# Reading an antibody interface on a cupin domain protein

The target was a cupin domain protein: MPIQDEQTSRAFLGIVQNLPITREGIVSKVPFETKNMQVSVFSVAKGQEISEHTSPKAVIVTLISGALNFTVGQAVHHMVAGDFIYLAPNEPHALSACEDSRVQLVMFSAK

The starting antibody Fv, numbered sequentially along each chain, was: VH: QVQLVQSGAEVKKPGASVKVSCKAFGYSFLFYYIHWVRQAPGQGLEWVGWILTSEEYTNYAQKFQGRVTMTRDTSISTAYMELSRLRSDDTAVYYCARRSVTIDFMDIWGQGTMVTVSS VL: DIQMTQSPSSVSASVGDRVTIACRASESIDGFLNWYQQRPGKAPQLLIYAASRLQSGVPSRFSGSGSGTDFTLTINSLQPEDFATYYCQQSDGTDWTFGGGTKLEIK

In silico complex, binder last:
Amino acid sequence: MPIQDEQTSRAFLGIVQNLPITREGIVSKVPFETKNMQVSVFSVAKGQEISEHTSPKAVIVTLISGALNFTVGQAVHHMVAGDFIYLAPNEPHALSACEDSRVQLVMFSAK
Amino acid sequence: QVQLVQSGAEVKKPGASVKVSCKAFGYSFLFYYIHWVRQAPGQGLEWVGWILTSEEYTNYAQKFQGRVTMTRDTSISTAYMELSRLRSDDTAVYYCARRSVTIDFMDIWGQGTMVTVSS
Amino acid sequence: DIQMTQSPSSVSASVGDRVTIACRASESIDGFLNWYQQRPGKAPQLLIYAASRLQSGVPSRFSGSGSGTDFTLTINSLQPEDFATYYCQQSDGTDWTFGGGTKLEIK
Repeated sequence: MPIQDEQTSRAFLGIVQNLPITREGIVSKVPFETKNMQVSVFSVAKGQEISEHTSPKAVIVTLISGALNFTVGQAVHHMVAGDFIYLAPNEPHALSACEDSRVQLVMFSAK
Repeated sequence: QVQLVQSGAEVKKPGASVKVSCKAFGYSFLFYYIHWVRQAPGQGLEWVGWILTSEEYTNYAQKFQGRVTMTRDTSISTAYMELSRLRSDDTAVYYCARRSVTIDFMDIWGQGTMVTVSS
Repeated sequence: DIQMTQSPSSVSASVGDRVTIACRASESIDGFLNWYQQRPGKAPQLLIYAASRLQSGVPSRFSGSGSGTDFTLTINSLQPEDFATYYCQQSDGTDWTFGGGTKLEIK
């Protein structure tokens, strides 16, 4: 799907249900992407990690199911389903999956 | 141990097509985009496009629209780039490189595939 | 497309020197700027992402700075293995683009 139009409302249903835990360990989908924002969802098998990195965009991380240890700078947050974290632009962050988890990221330009 | 291994060099005539493969080892293939970047002899790097491997979602540089097709085979963790209607100025080394969906840089690159287009 | 202009196109320097390479974007790209090193005959390797963050395993003599349109790669205390071509690359636009490259030659 090419870059999408931010001025048109759309619904994205059933995304998490079609996002299995696999032997690949981490599986992603990017149902919505524009120049200024990206919505991605991914499954993270228990024990998998996403190493520390930064982004110039702001990020909202929502835990849909499972459990994560989520690191923001030097602080570690233990997330359960329904929790979310706002990451300011350029904030270092990392995660590790305590259980099989499904995560949503909304990345966007914060002006 | 994380690596991308590309198919071997190709010699093609103008007007033909070429398909380059890029096999992934040692990581979660479906978490990453695969980018393609080319470099003509003695020249700089030129971005061709990317594919999101989980859904065959693609984004091609405008210059290559209509001539490039990117695909993948998830059963063998392999991405492909096909370039059609080859011209002599398509002679280049073609690299694949990965990018996770959470970052905006290419962290691991394949060794490159030389494609020579000559009459 | 966002045009990336690197300067200089080449530079000769001695081991131990400090070298600075500039990259300018044709429009603001915030901090969506990466730096790659390419040694002769090899694939490029990531050095710096998000304008200033060193990739794992990259020596601390490399640093990046800048935001908006003007960016700099600095190599402090140049080493023989730093003989390579350096590329900046933006990821803000729909099409990703590279600068023209800066070839660093050791005297």

Every structure and binding effect described here is a computed estimate that only experiments could confirm.

## Heavy CDR-H1 and CDR-H2

The first trial paired heavy S54T with heavy Y57R, and predicted binding was far weaker than for the starting design, which remained the baseline. Heavy S54 had hydrogen-bonded to the backbone of target S28, while heavy Y57 had rested on target M1. Threonine's extra methyl may fit poorly so close to a strand, but the variant had no reliable pose in which to check.

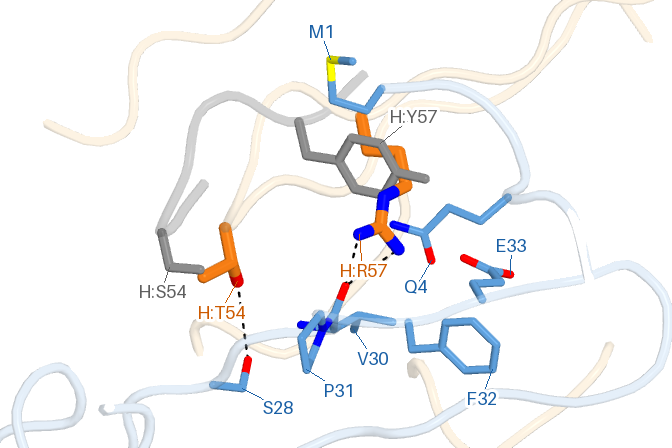
Heavy S54T and Y57R near target M1, S28, V30 and E33, with old side chains in gray, new ones in orange and target residues in blue. In every panel, a dashed line is a polar contact in that particular model; the discussion ignores those that don't recur across predictions.

Heavy L30F with heavy Y57H also underperformed badly in silico. Heavy L30 had packed against target E24 and V27 while its backbone hydrogen-bonded to target S28. The variant could not be placed with confidence, so either the bulkier ring there or the change beside target M1 could have been responsible.

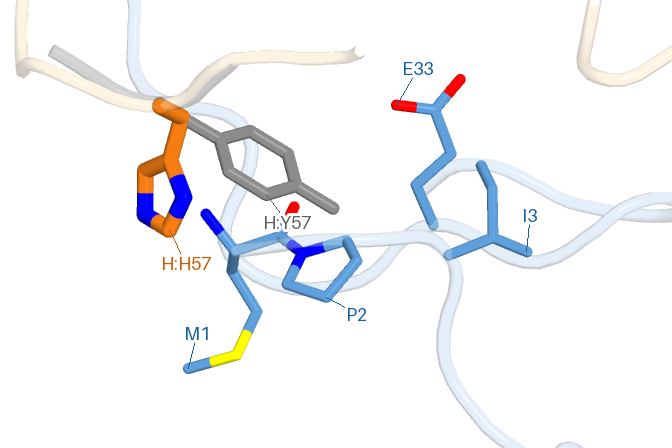
Heavy Y57H, laid onto the baseline pose, near target M1, P2, I3 and E33.

Combining heavy F31Y and heavy Y33G sharply reduced predicted binding. Heavy F31 had sat against target I26, F42 and I50, and heavy Y33 had grazed target V30, E33 and Q38. No dependable pose emerged. A hydroxyl may be unwelcome in that hydrophobic patch, and glycine may have loosened the loop, but the trial did not separate these effects.

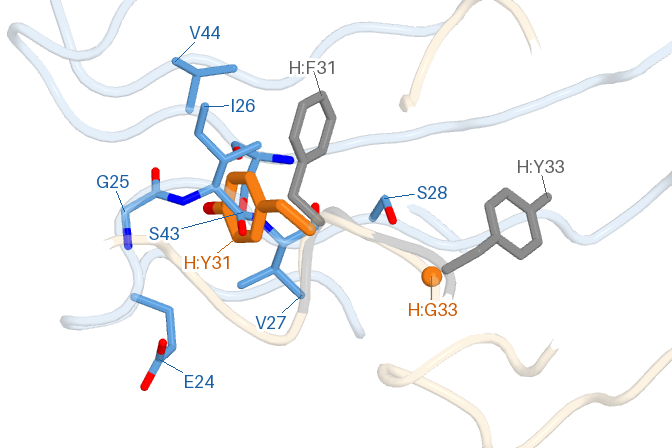
Heavy F31Y and Y33G, laid onto the baseline pose, near target E24, I26, V27 and S28.

Heavy E55W alone made predicted binding much weaker. The glutamate had lain against target K29, a natural place for a negative charge. Tryptophan removed that charge and added considerable bulk, either of which might explain the result, though its own contacts were uncertain.

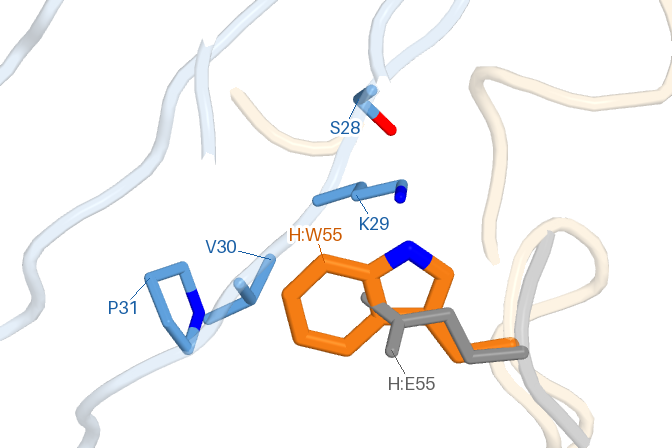
Heavy E55W, laid onto the baseline pose, beside target S28, K29, V30 and P31.

## CDR-H3 and the light chain around the target's H53–K57 loop

The next trial joined heavy I103V to light G31Y and fell far below the baseline in silico. Heavy I103 had packed against target H53, and light G31 had only brushed target P56. A tyrosine may not fit where there had been no side chain, and valine offers less surface than isoleucine. Without a trustworthy pose, neither explanation could be preferred.

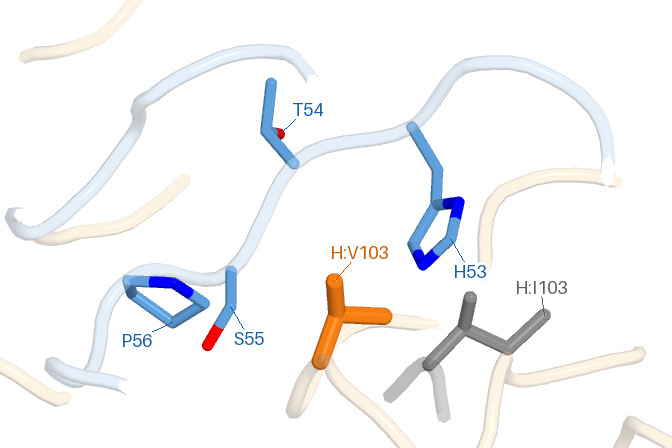
Heavy I103V beside target H53, T54, S55 and P56.

With light F32Y, predicted binding was weaker. The phenylalanine had leaned on target P56 and K57, and the tyrosine's placement was unresolved. Since the two differ only by a hydroxyl, the site may lack room or a partner for a polar group at the ring's tip.

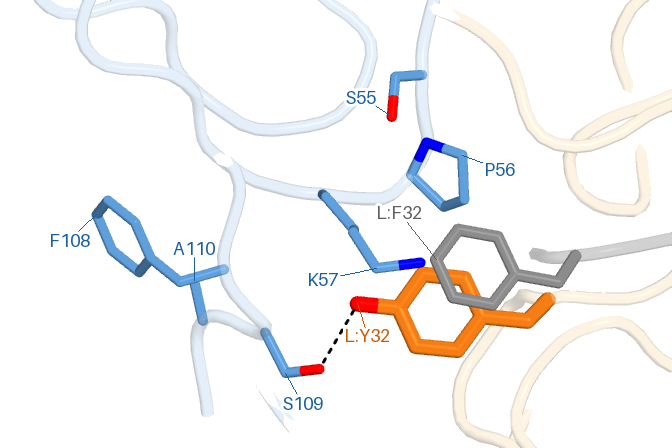
Light F32Y near target P56, K57, F108 and S109.

Heavy D104E improved predicted binding and became the new baseline. The aspartate had made no lasting contact with the target, whereas the glutamate formed a salt bridge with target K57. Both carry the same charge, so the gain probably came from reach: one more methylene let the carboxylate meet the target loop.

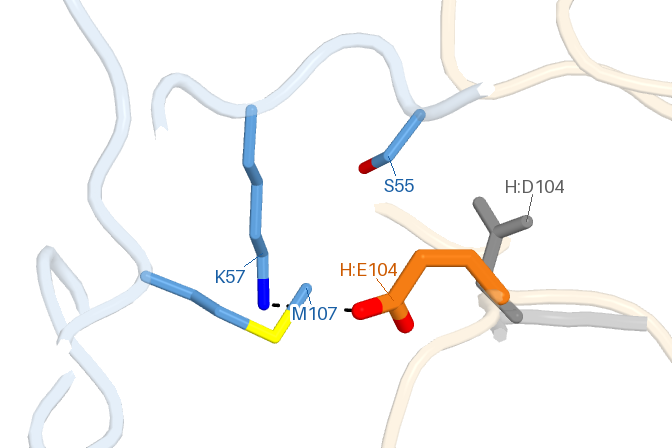
Heavy D104E with target S55, K57 and M107.

Light R53Y outperformed that baseline in silico and was carried forward too. In CDR-L2, the arginine had formed a salt bridge with target E52 and packed against target T54 and P92. Tyrosine gave up the salt bridge, lay against target T54 and N90, and hydrogen-bonded to the N90 backbone. Heavy T102 also gained packing against target H53. The new arrangement apparently more than repaid the lost charge pair.

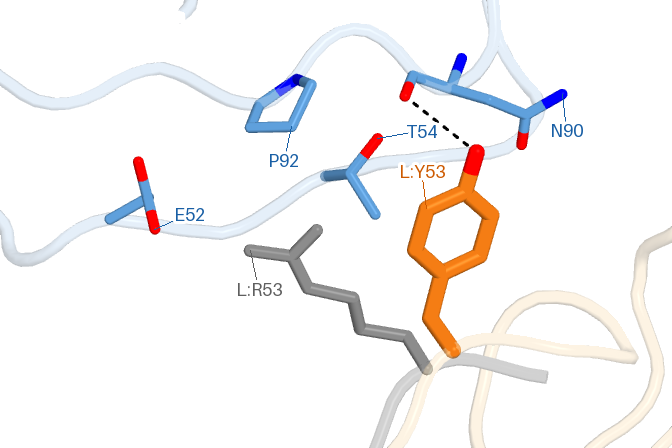
Light R53Y among target E52, T54, N90 and P92.

Heavy F105M together with light F32I greatly reduced predicted binding. Methionine lost the faint contact that heavy F105 had made with target T54. Light I32 still met target P56 but no longer reached K57. A flat ring may span that proline and lysine better than a branched side chain can, although the heavy mutation could share the blame.

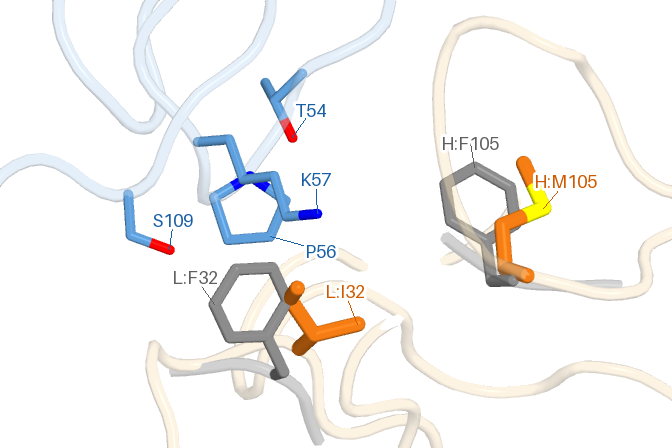
Light F32I and heavy F105M near target T54, P56, K57 and S109.

## Light CDR-L3

Light D92Y and light T94L came next, and predicted binding was stronger, so both entered the baseline. Light D92 had lacked a persistent target contact, but the tyrosine packed against target K35. Leucine kept the threonine's contact with target I3 and also reached K35. Lysine has a long hydrocarbon stem beneath its charge, which plausibly suited these larger, less polar neighbors. The credit belonged to the pair.

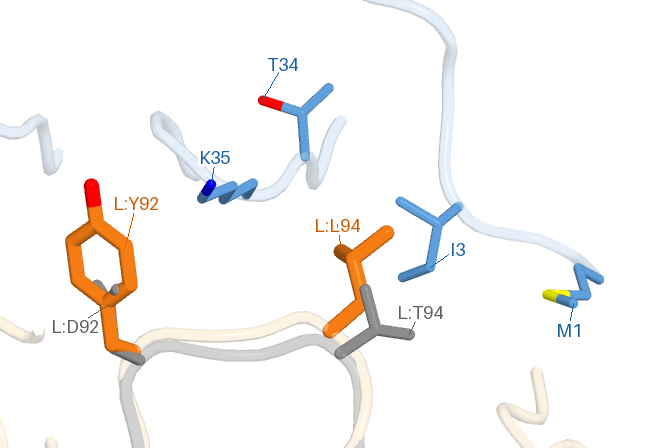
Light D92Y and T94L with target M1, I3, T34 and K35.

## The heavy loops and light CDR-L2

Pairing heavy Y33K with light Y53L left predicted binding far weaker. In this baseline, heavy Y33 hydrogen-bonded to target E33 and Q38, and lysine replaced those bonds with a salt bridge to E33. Light L53 still packed against target T54, as the tyrosine had. Elsewhere, heavy E104 lost a hydrogen bond to target S55, and light Y49 lost its packing against T54. The new salt bridge seemingly could not offset the wider disruption.

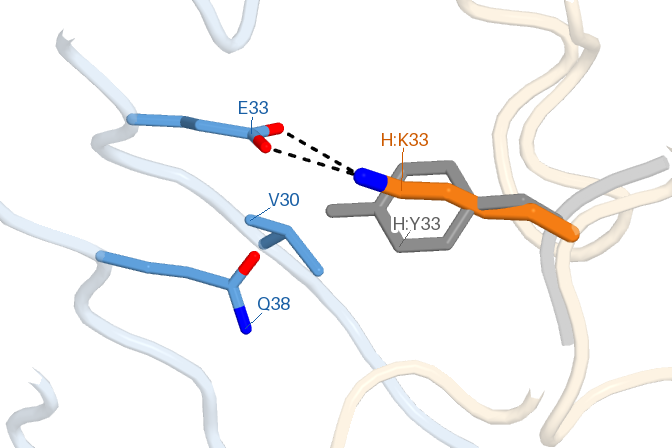
Heavy Y33K facing target V30, E33 and Q38.

Heavy F31W plus heavy V101Q underperformed by a wide margin in silico. Heavy F31 had occupied the patch formed by target I26, F42 and I50. Heavy V101 had packed against target S28 and V30, with its backbone hydrogen-bonded to target Q38. Both replacements were larger and may have crowded these strands, but the modelled complex was too uncertain to tell.

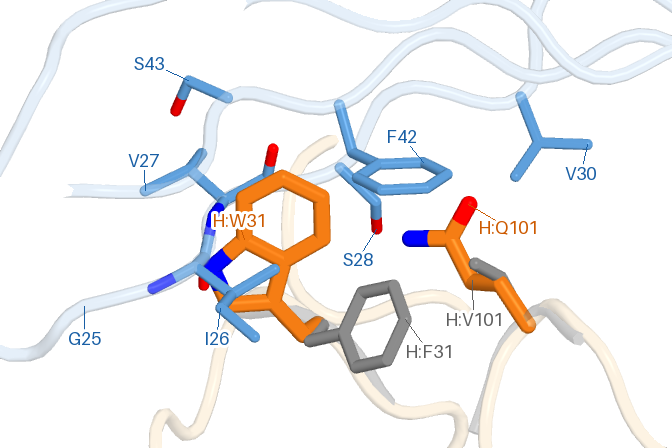
Heavy F31W and V101Q, laid onto the baseline pose, near target I26, S28, V30 and F42.

Heavy L30F, this time alone, reduced predicted binding. Phenylalanine kept the leucine's packing against target V27 and its backbone hydrogen bonds to target S28, and it added contact with target E24. Nearby, however, heavy S28 lost its hydrogen bond to the backbone of target I26. The ring may have nudged CDR-H1 out of its close fit along the strand.

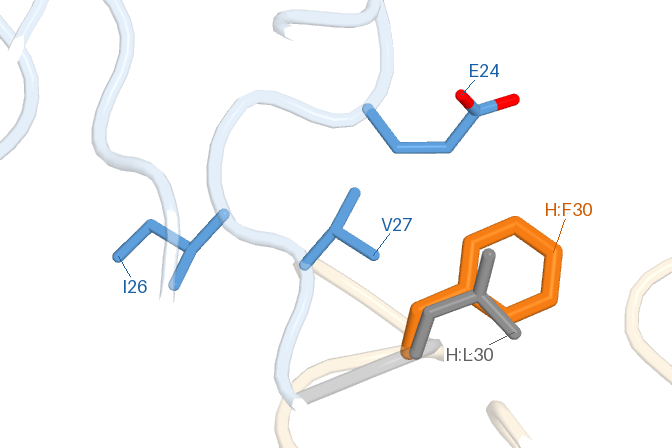
Heavy L30F beside target E24, I26 and V27.

Heavy Y57R with heavy I103T improved predicted binding, and both were kept. Heavy Y57 had only skimmed target P2 and V30. Arginine packed against V30, hydrogen-bonded to its backbone and formed a salt bridge with target E33, which also gained contact with heavy W50. Heavy T103 preserved the isoleucine's packing against target H53.

The contacts pointed to the arginine, though no trial isolated it. Its earlier poor showing alongside heavy S54T therefore cast suspicion on S54T, with the caveat that the baseline had since changed.

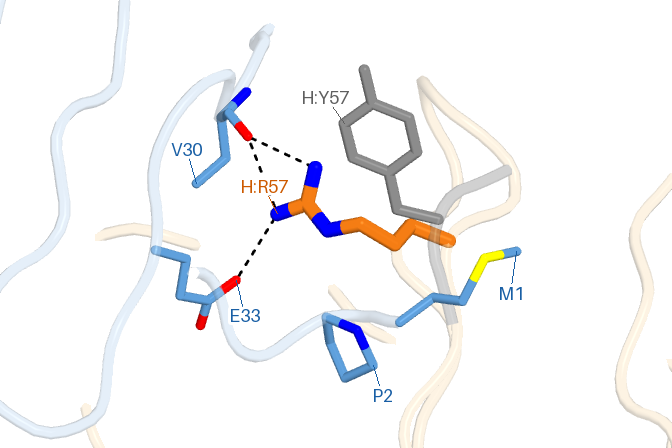
Heavy Y57R with target M1, P2, V30 and E33.

## Around light CDR-L2 and target I3

Heavy N59V combined with light Y49K made predicted binding much weaker. Valine reached target I3, whereas the asparagine had held no stable contact. Light Y49, a framework residue, had packed against target T54, which the lysine scarcely touched. Light Y53 also lost its packing against T54 and its hydrogen bond to the target N90 backbone. The framework ring may have helped position its neighbor, although the valine could have contributed to the decline.

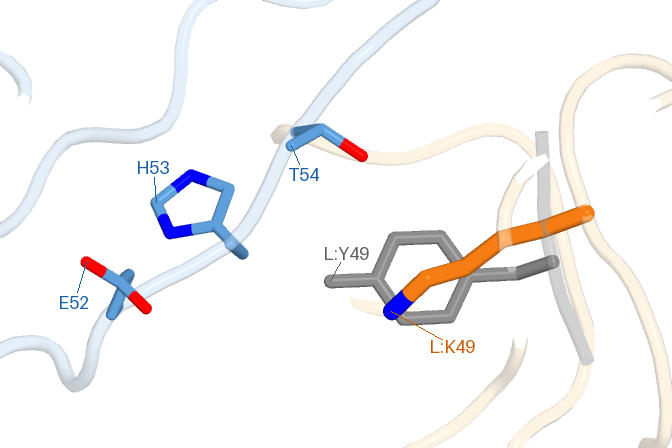
Light Y49K near target E52, H53 and T54.

After light Y53S, predicted binding was essentially unchanged, and the baseline kept its tyrosine. Serine exchanged the ring's contacts with target T54 and N90 for a hydrogen bond to T54. Light Y49 gained a hydrogen bond to the T54 backbone, while heavy T102 lost one to target H53. These changes appeared to balance, suggesting that a ring was not essential here.

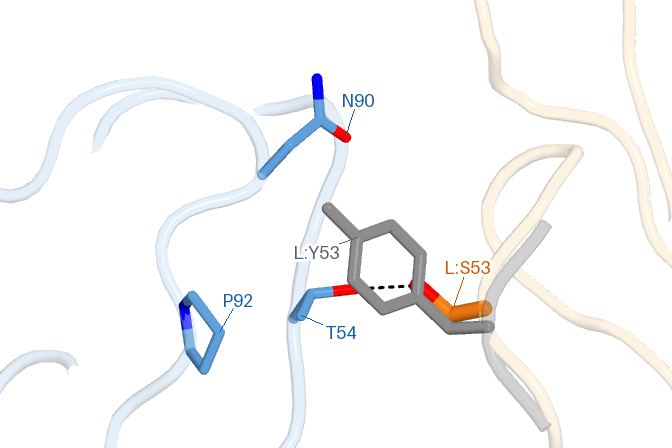
Light Y53S with target T54, N90 and P92.

Light L94I performed about as well as the baseline in silico and was not adopted. Isoleucine retained the leucine's contact with target I3 but not the one with target K35. That loss seemed to cost little, perhaps because light Y92 already covered the lysine.

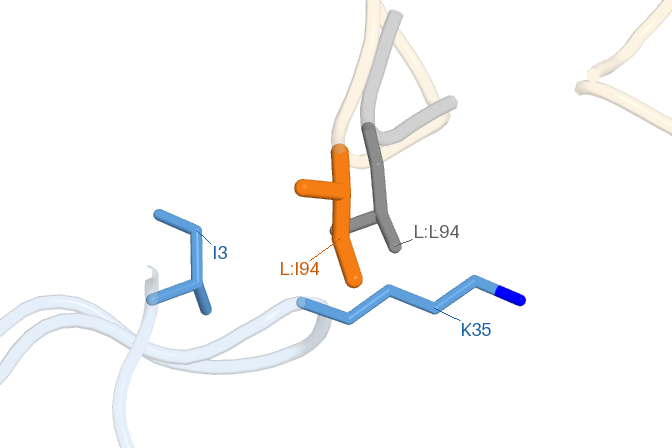
Light L94I near target I3 and K35.

## Heavy CDR-H1 beside target E24 and I26

Heavy S28R severely reduced predicted binding. The serine had packed against target I26 and hydrogen-bonded to the backbone of target E24 and I26. Arginine packed against both residues but made its hydrogen bonds to target Q48 and the backbone of target E49 instead. Bonds at the end of a long, flexible side chain probably secured the loop less well than the serine's close grip.

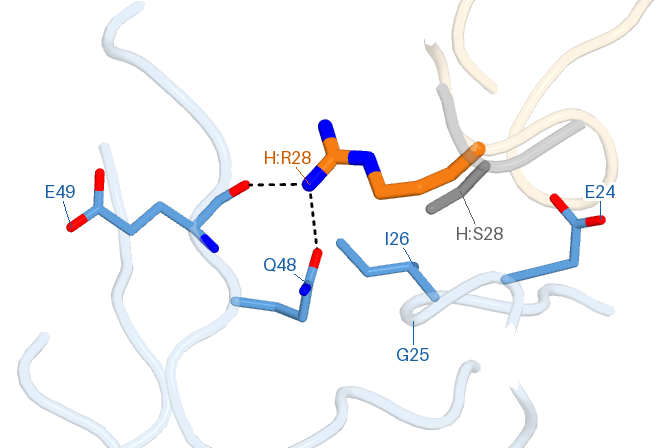
Heavy S28R among target E24, I26, Q48 and E49.

## The whole interface

The best design in the series carried heavy Y57R, I103T and D104E with light R53Y, D92Y and T94L, and it far outperformed the starting design in silico, with a confidently modelled interface.

Its sequence was: VH: QVQLVQSGAEVKKPGASVKVSCKAFGYSFLFYYIHWVRQAPGQGLEWVGWILTSEERTNYAQKFQGRVTMTRDTSISTAYMELSRLRSDDTAVYYCARRSVTTEFMDIWGQGTMVTVSS VL: DIQMTQSPSSVSASVGDRVTIACRASESIDGFLNWYQQRPGKAPQLLIYAASYLQSGVPSRFSGSGSGTDFTLTINSLQPEDFATYYCQQSYGLDWTFGGGTKLEIK

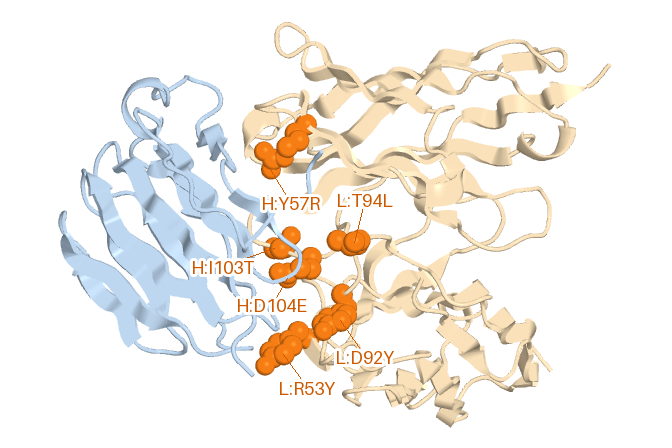
The final complex, with the target in pale blue, the binder in pale orange and side chains that differ from the start as orange spheres.

## What this target wants from a binder

Along target E24 to V30, the predictions favored a close fit with hydrogen bonds to the target backbone. That meant small serines at heavy 28 and 54, leucine at heavy 30, and glutamate at heavy 55 beside target K29. Heavy F31 covered target I26, F42 and I50, heavy V101 lay on target V30, and heavy Y33 and R57 supplied polar partners for target E33. The preferences at heavy 31, 33, 54, 57 and 101 rested on paired mutations.

Around target H53 to K57, the predictions favored glutamate's reach at heavy 104, phenylalanine at light 32 and probably tyrosine at light 49. Heavy E104 hydrogen-bonded to target S55 in the final model, so its value may extend beyond the K57 salt bridge. Light 53 accepted tyrosine or serine. Near target I3 and K35, the favored combination was tyrosine at light 92 with leucine or isoleucine at light 94.

The predictions disfavored extra bulk at heavy 28, 30 and 55, a hydroxyl on the light 32 ring, and the variants that put lysine in place of heavy Y33 or light Y49. Along the target's I26–S28 strand especially, they favored keeping existing backbone hydrogen bonds over adding new side-chain contacts.